Editing a nanobody against SKA complex subunit 1

The target was SKA complex subunit 1 from birds (Neognathae), possibly a single domain of it: MKGRLTYDQINAVVQEINKAVVGKYKIMYQPLKSMSVPARNLYHRFMEEENKDTRGVFFIVEADIKEFTQLKLDKRFHSILNILRHCQRLREVRSSKLIRYVIC

The starting binder was a 120-residue nanobody: EVQLVESGGGLVQAGGSLRLSCAASGFTYSLFTMTWYRQAPGKEREWVAAILNDDGTRYADSVKGRFTISRDNSKNTVYLQMNSLKPEDTAVYYCNVRELLRDLGAERYWGQGTQVTVSS

Residues are numbered sequentially along each chain, without an antibody numbering scheme. Every structure and binding outcome here was computed, and none was measured.

The site combined a helical stretch of the target, from V14 to Y29, with strand residues F58 and I103 and nearby loops. The binder's CDR1 and CDR2 lay around target Y29, while its CDR3 reached from target F58 toward N18, R89 and C104. Each design was made from the current lead, initially the starting binder, and compared with it.

The first design combined R58S, L104N and A106Y. If these edits were made, binding would probably be severely compromised. Binder R58, in CDR2, had packed on target Y29 and M47 and formed a salt bridge with E50. In CDR3, L104 had rested on target I17, N18 and I103, and A106 on I103 and C104. The edits removed a charge, made a nonpolar contact polar and enlarged a small residue. No reliable pose emerged, so the cause stayed open, and the starting binder remained the lead.

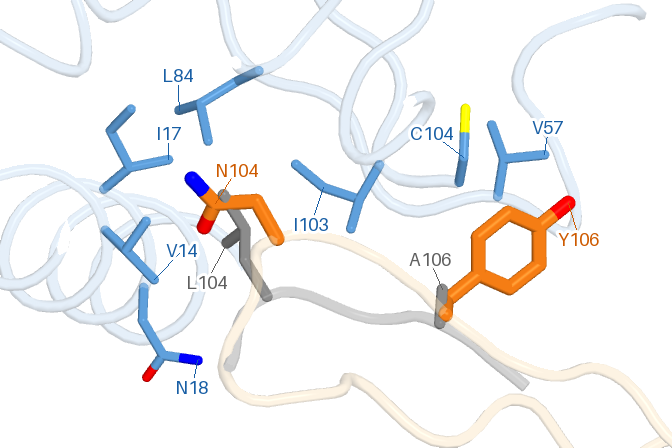
A106Y and L104N laid onto the earlier pose near target I17, N18, I103 and C104, with old side chains gray, new ones orange and target residues blue. Here and below, any dashes link polar atoms that lie close in one sampled model; the text goes by what most predictions agree on, which may be fewer bonds.

Next came T33V in CDR1, and the predicted call was enhanced binding. Both threonine and valine packed on target Y29 and F58. Valine has nearly the same shape but replaces a hydroxyl with a methyl, which plausibly suited these aromatic neighbours better. Elsewhere, binder R98 gained contact with target G56, and binder L100 lost contact with target I103. This design became the current lead.

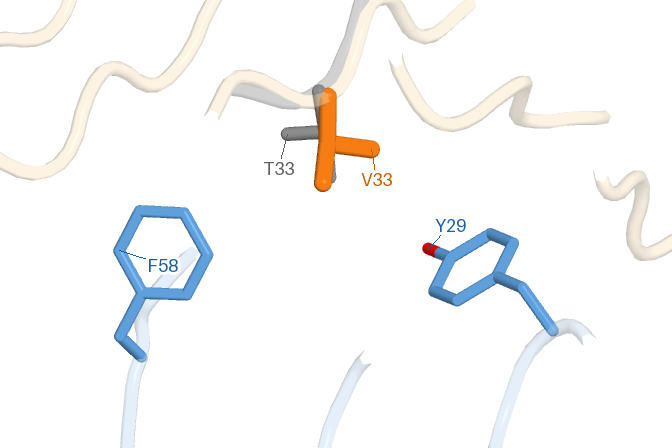
T33V beside target Y29 and F58.

What T57I, L100N and L104I did together was sharply reduce predicted binding. Binder T57 had only grazed target Y29, but L100 had packed on target V21 and F58, and L104 on I17, N18, R89 and I103. Asparagine may have been too polar for its neighbours, or isoleucine's branching may have fitted poorly. Without a trustworthy pose these remained guesses, and the edits were dropped.

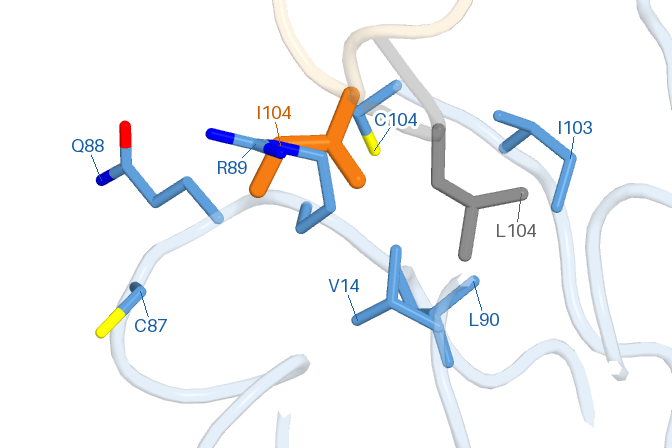
L104I laid onto the earlier pose near target V14, R89, L90 and I103.

Were the binder to take on L52M, G56L and A106M, the expected result would be a large loss of binding. In CDR2, L52 had lain against target K26 and Y29, with binder G56 just brushing Y29. A106 had sat against target I103 and C104, sharing a backbone hydrogen bond with the latter. Enlarging glycine and alanine could have caused crowding, but the complex could not be placed with confidence. The lead was unchanged.

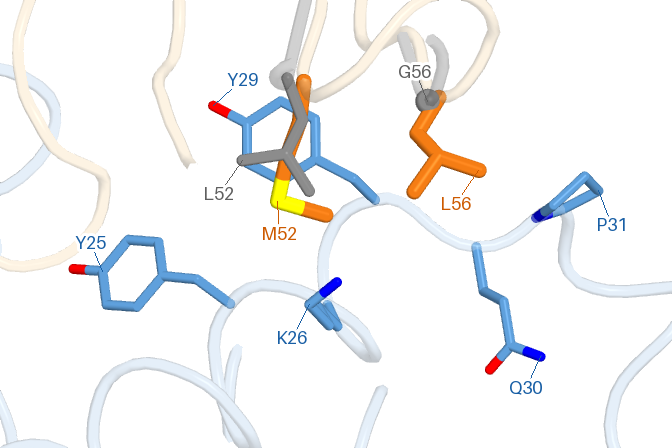
L52M and G56L laid onto the earlier pose near target Y25, K26 and Y29.

If L31F were made in CDR1, binding would probably be improved. Leucine had packed on target V22 and F58. Phenylalanine kept both and also reached Y25 and K26. Its broad ring probably covered more of the helix face, where even lysine offers a nonpolar stalk to pack against. The edit was carried forward.

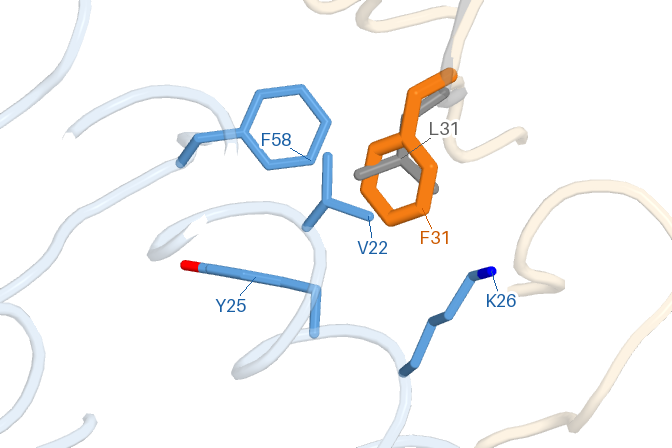
L31F among target V22, Y25, K26 and F58.

For D54S with R98I, the predicted call was stronger binding. Binder position 54, in CDR2, had no stable target contact either way. In CDR3, R98 had packed on target G56, V57 and F58, and isoleucine retained V57 and F58. A compact nonpolar side chain may have suited that patch better than a long charged one, though neither edit was tested alone. The binder also gained a salt bridge from E44 to target K52, a backbone hydrogen bond from R102 to target N18, and packing of L104 on target V14. Both edits entered the lead.

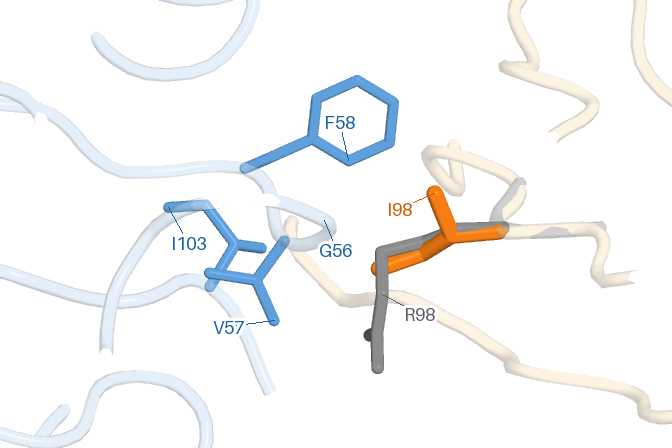
R98I beside target G56, V57 and F58.

What I98G and L100Y did was greatly weaken predicted binding. Both original side chains had rested on target F58, with I98 also on V57 and L100 on V21. Glycine removed one side chain and may have loosened CDR3, while tyrosine demanded more room. No dependable pose was available to separate these effects, and the pair was discarded.

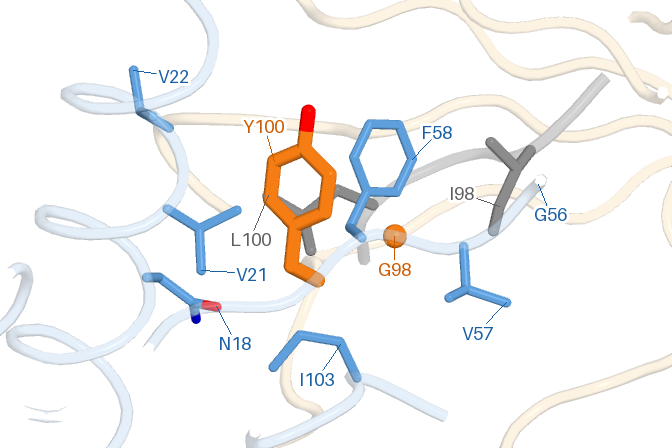
L100Y and I98G near target V21, V57 and F58.

Were the binder to take on R102M and D103G, essentially no change in binding would be expected. These CDR3 positions hydrogen-bonded through their backbones to target N18 and R89, respectively, before and after. D103's starting salt bridge with R89 was already absent from the lead. Backbone bonds need no particular side chain, which probably explained the tolerance. The lead stayed as it was.

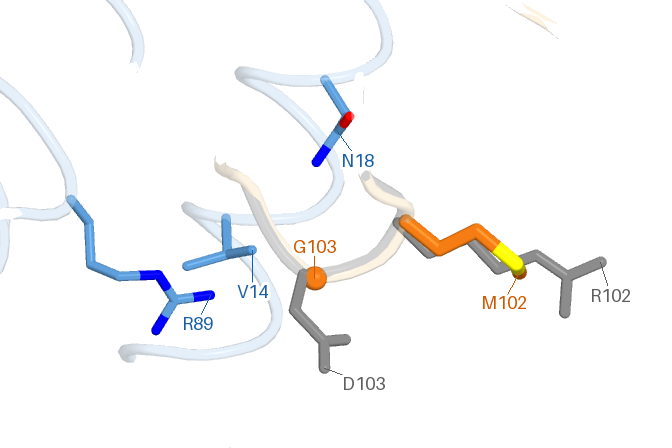
D103G and R102M near target V14, N18 and R89.

If F32Y, M34I and L101T were made together, binding would probably be improved. In CDR1, F32 had only skimmed target F58, and neither Y32 nor either residue at position 34 made a lasting target contact. T101 preserved L101's backbone hydrogen bond to target N18. Binder A106 picked up packing on target C104, while the E44 salt bridge and the R102 bond to N18 disappeared. The contacts did not explain the gain, and no edit could be singled out. All three were carried forward.

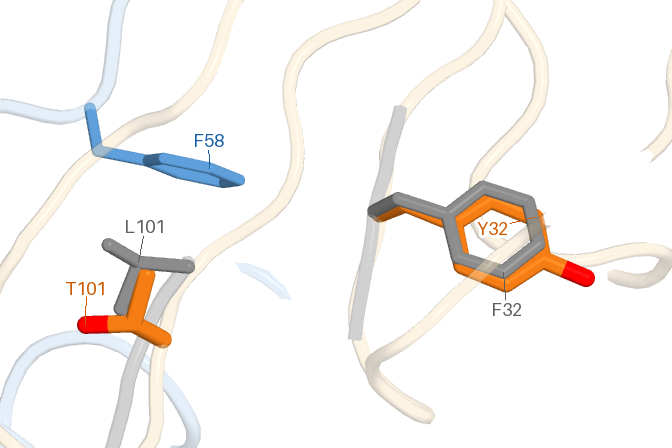
L101T and F32Y, with target F58.

Next was the reversal V33T, and the predicted call was much weaker binding. Valine had packed on target Y29 and F58, whereas threonine now hydrogen-bonded to Y29. The surroundings shifted too. Binder F31 traded target F58 for Y29, A50 lost target Y29, and L52 lost target K26. New contacts from binder N53 to target Y29 and binder D103 to target Q15 apparently did not compensate. Both directions of this swap thus suggested that nonpolar packing was worth more here than a hydroxyl. Valine stayed.

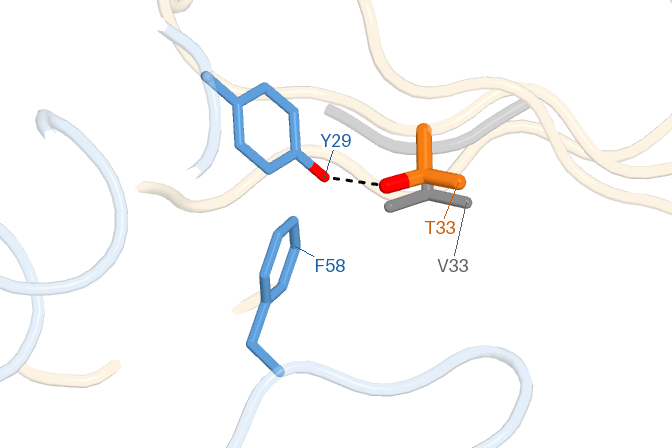
V33T near target Y29 and F58, with the old binder laid onto the new pose.

What F31I, V33T and R58N did was cut predicted binding steeply. Binder I31 kept target V22 and F58 and touched Y29, but gave up Y25 and K26. T33 again hydrogen-bonded to Y29. Binder R58 had packed on target M28, Y29 and M47 and paired with E50, albeit close to the like charge of target R55, whereas the shorter asparagine held no steady contact. Since V33T alone had produced a large drop, the cost of the other edits could not be judged. None was kept.

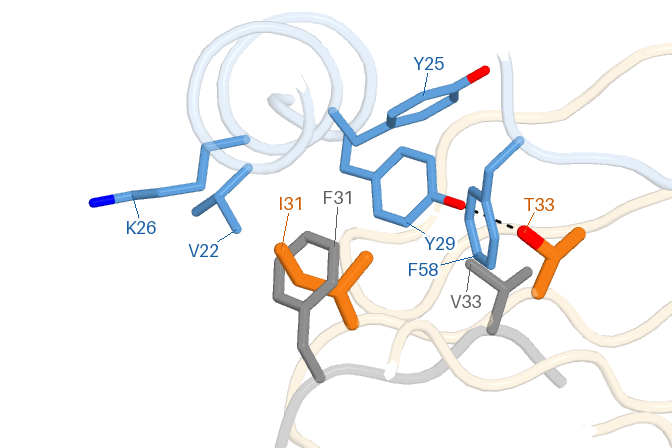
F31I and V33T among target V22, Y25, K26, Y29 and F58.

Were the binder to take on L104E, the predicted result would be a major loss of binding. Leucine had nestled among target V14, I17, N18, L90 and I103, and glutamate retained only V14. A carboxylate is costly to strip of water, and this largely nonpolar pocket probably offered little in return. Binder R58 also lost target M28, and binder R102 lost a backbone bond to target Q15. Leucine remained in the lead.

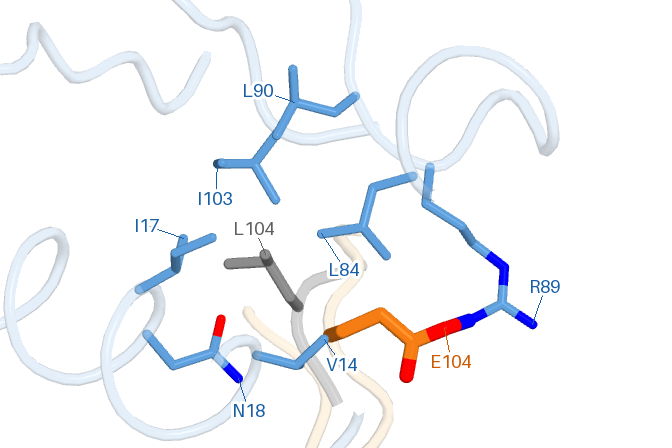
L104E among target V14, I17, N18, L90 and I103.

If L52F and L104H were made, binding would probably be badly compromised. Binder F52 added target Y25 to leucine's contacts with K26 and Y29. H104 kept target V14, I17 and I103 but lost N18 and L90. Binder V33 and I98 also came away from target Y29 and V57, respectively. The polar histidine ring may have fitted the pocket poorly, or the larger phenylalanine may have displaced its neighbours. The lead was retained.

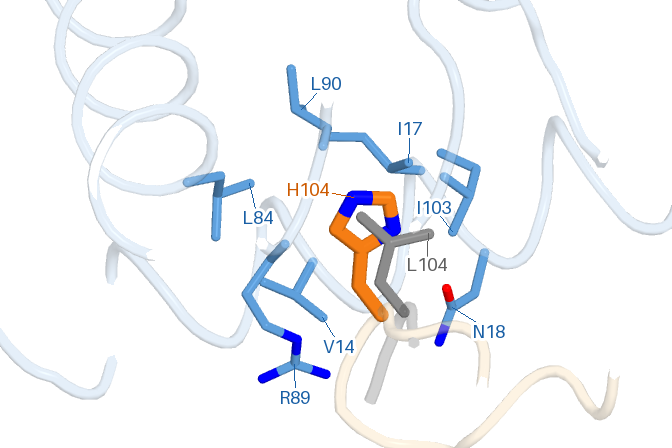
L104H among target V14, I17, N18, L90 and I103.

For D103G alone, the predicted call was about the same binding. Glycine maintained the backbone hydrogen bond to target R89, although binder A106 lost its packing on target C104. This supported the inference that the aspartate side chain contributed little. The edit was not adopted.

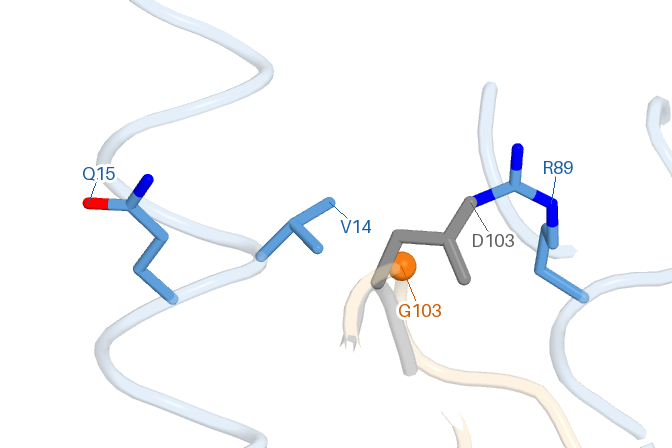
D103G near target V14, Q15 and R89.

What L52V, I98Y and A106W did was markedly reduce predicted binding. The edits shortened the side chain lying on target K26 and Y29, and put large rings where I98 had met target V57 and F58 and where A106 had met I103 and C104. Crowding was plausible, but no credible pose emerged to show it. The lead did not change.

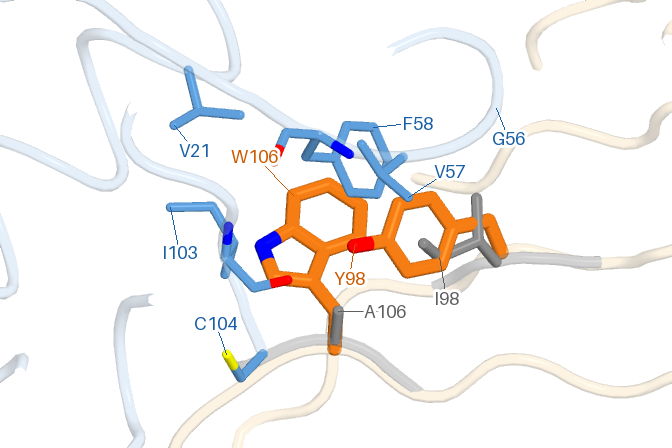
A106W and I98Y laid onto the earlier pose near target V57, F58, I103 and C104.

Were the binder to take on T101S, binding would be expected to stay much the same. Serine made the same backbone hydrogen bond to target N18, so threonine's extra methyl seemed to matter little. The lead kept threonine.

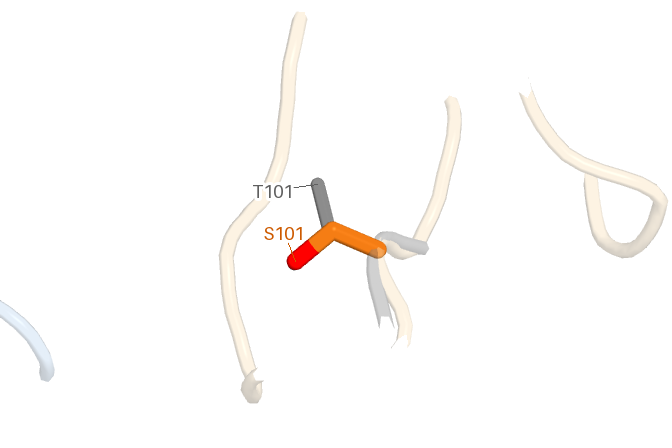
T101S, with no target residue close enough to be drawn.

If A50Y and L104Q were made, binding would probably be strongly compromised. Binder A50, in CDR2, had packed on target Y29. Tyrosine instead lay against target E50 and R55 and hydrogen-bonded to E50. Q104 kept target V14, I17 and N18 but lost L90 and I103. Binder F31 and Y32 gained contacts with target Y29, while V33 moved from Y29 to target G56 and L52 lost target K26. Either the rearrangement or the polar amide in the pocket could have been responsible. Neither edit was kept.

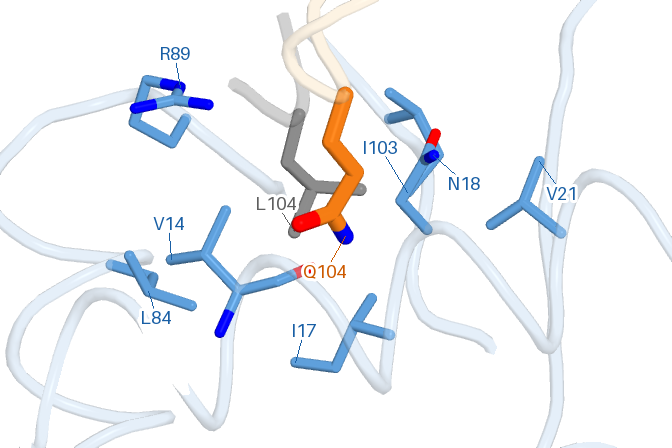
L104Q among target V14, I17, N18 and I103.

The best design overall carried L31F, F32Y, T33V, M34I, D54S, R98I and L101T. It had a confidently modelled interface and was predicted to bind far better than the start: EVQLVESGGGLVQAGGSLRLSCAASGFTYSFYVITWYRQAPGKEREWVAAILNSDGTRYADSVKGRFTISRDNSKNTVYLQMNSLKPEDTAVYYCNVIELTRDLGAERYWGQGTQVTVSS

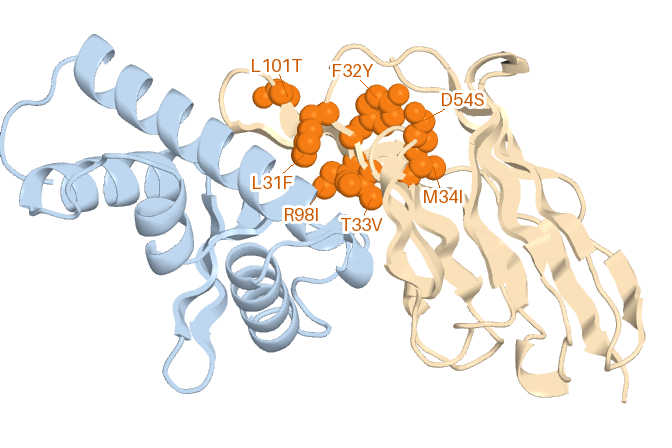
The whole final complex, with the target pale blue, the binder pale orange and side chains that differ from the start as orange spheres.

For this target, the predictions favored nonpolar packing along the helix and around F58. The clearest evidence supported a broad aromatic ring at binder position 31, against target V22, Y25, K26 and F58, valine at 33, against target Y29 and F58, and leucine at 104, in the pocket formed by target V14, I17, N18, L90 and I103.

Binder I98 and L100 flanked target F58, L52 covered target K26 and Y29, R58 reached target E50, and the small A50 and A106 rested on target Y29 and on I103 and C104, respectively. The predictions favored keeping these, though they were only edited in combinations. Binder positions 101 to 103 engaged the target through their backbones and tolerated varied side chains.

The predictions argued against a hydroxyl at binder position 33 and an acid at 104. Less certainly, they argued against other polar residues at 104, bulk at 50 or 106, and accepting a new hydrogen bond at the expense of existing nonpolar packing.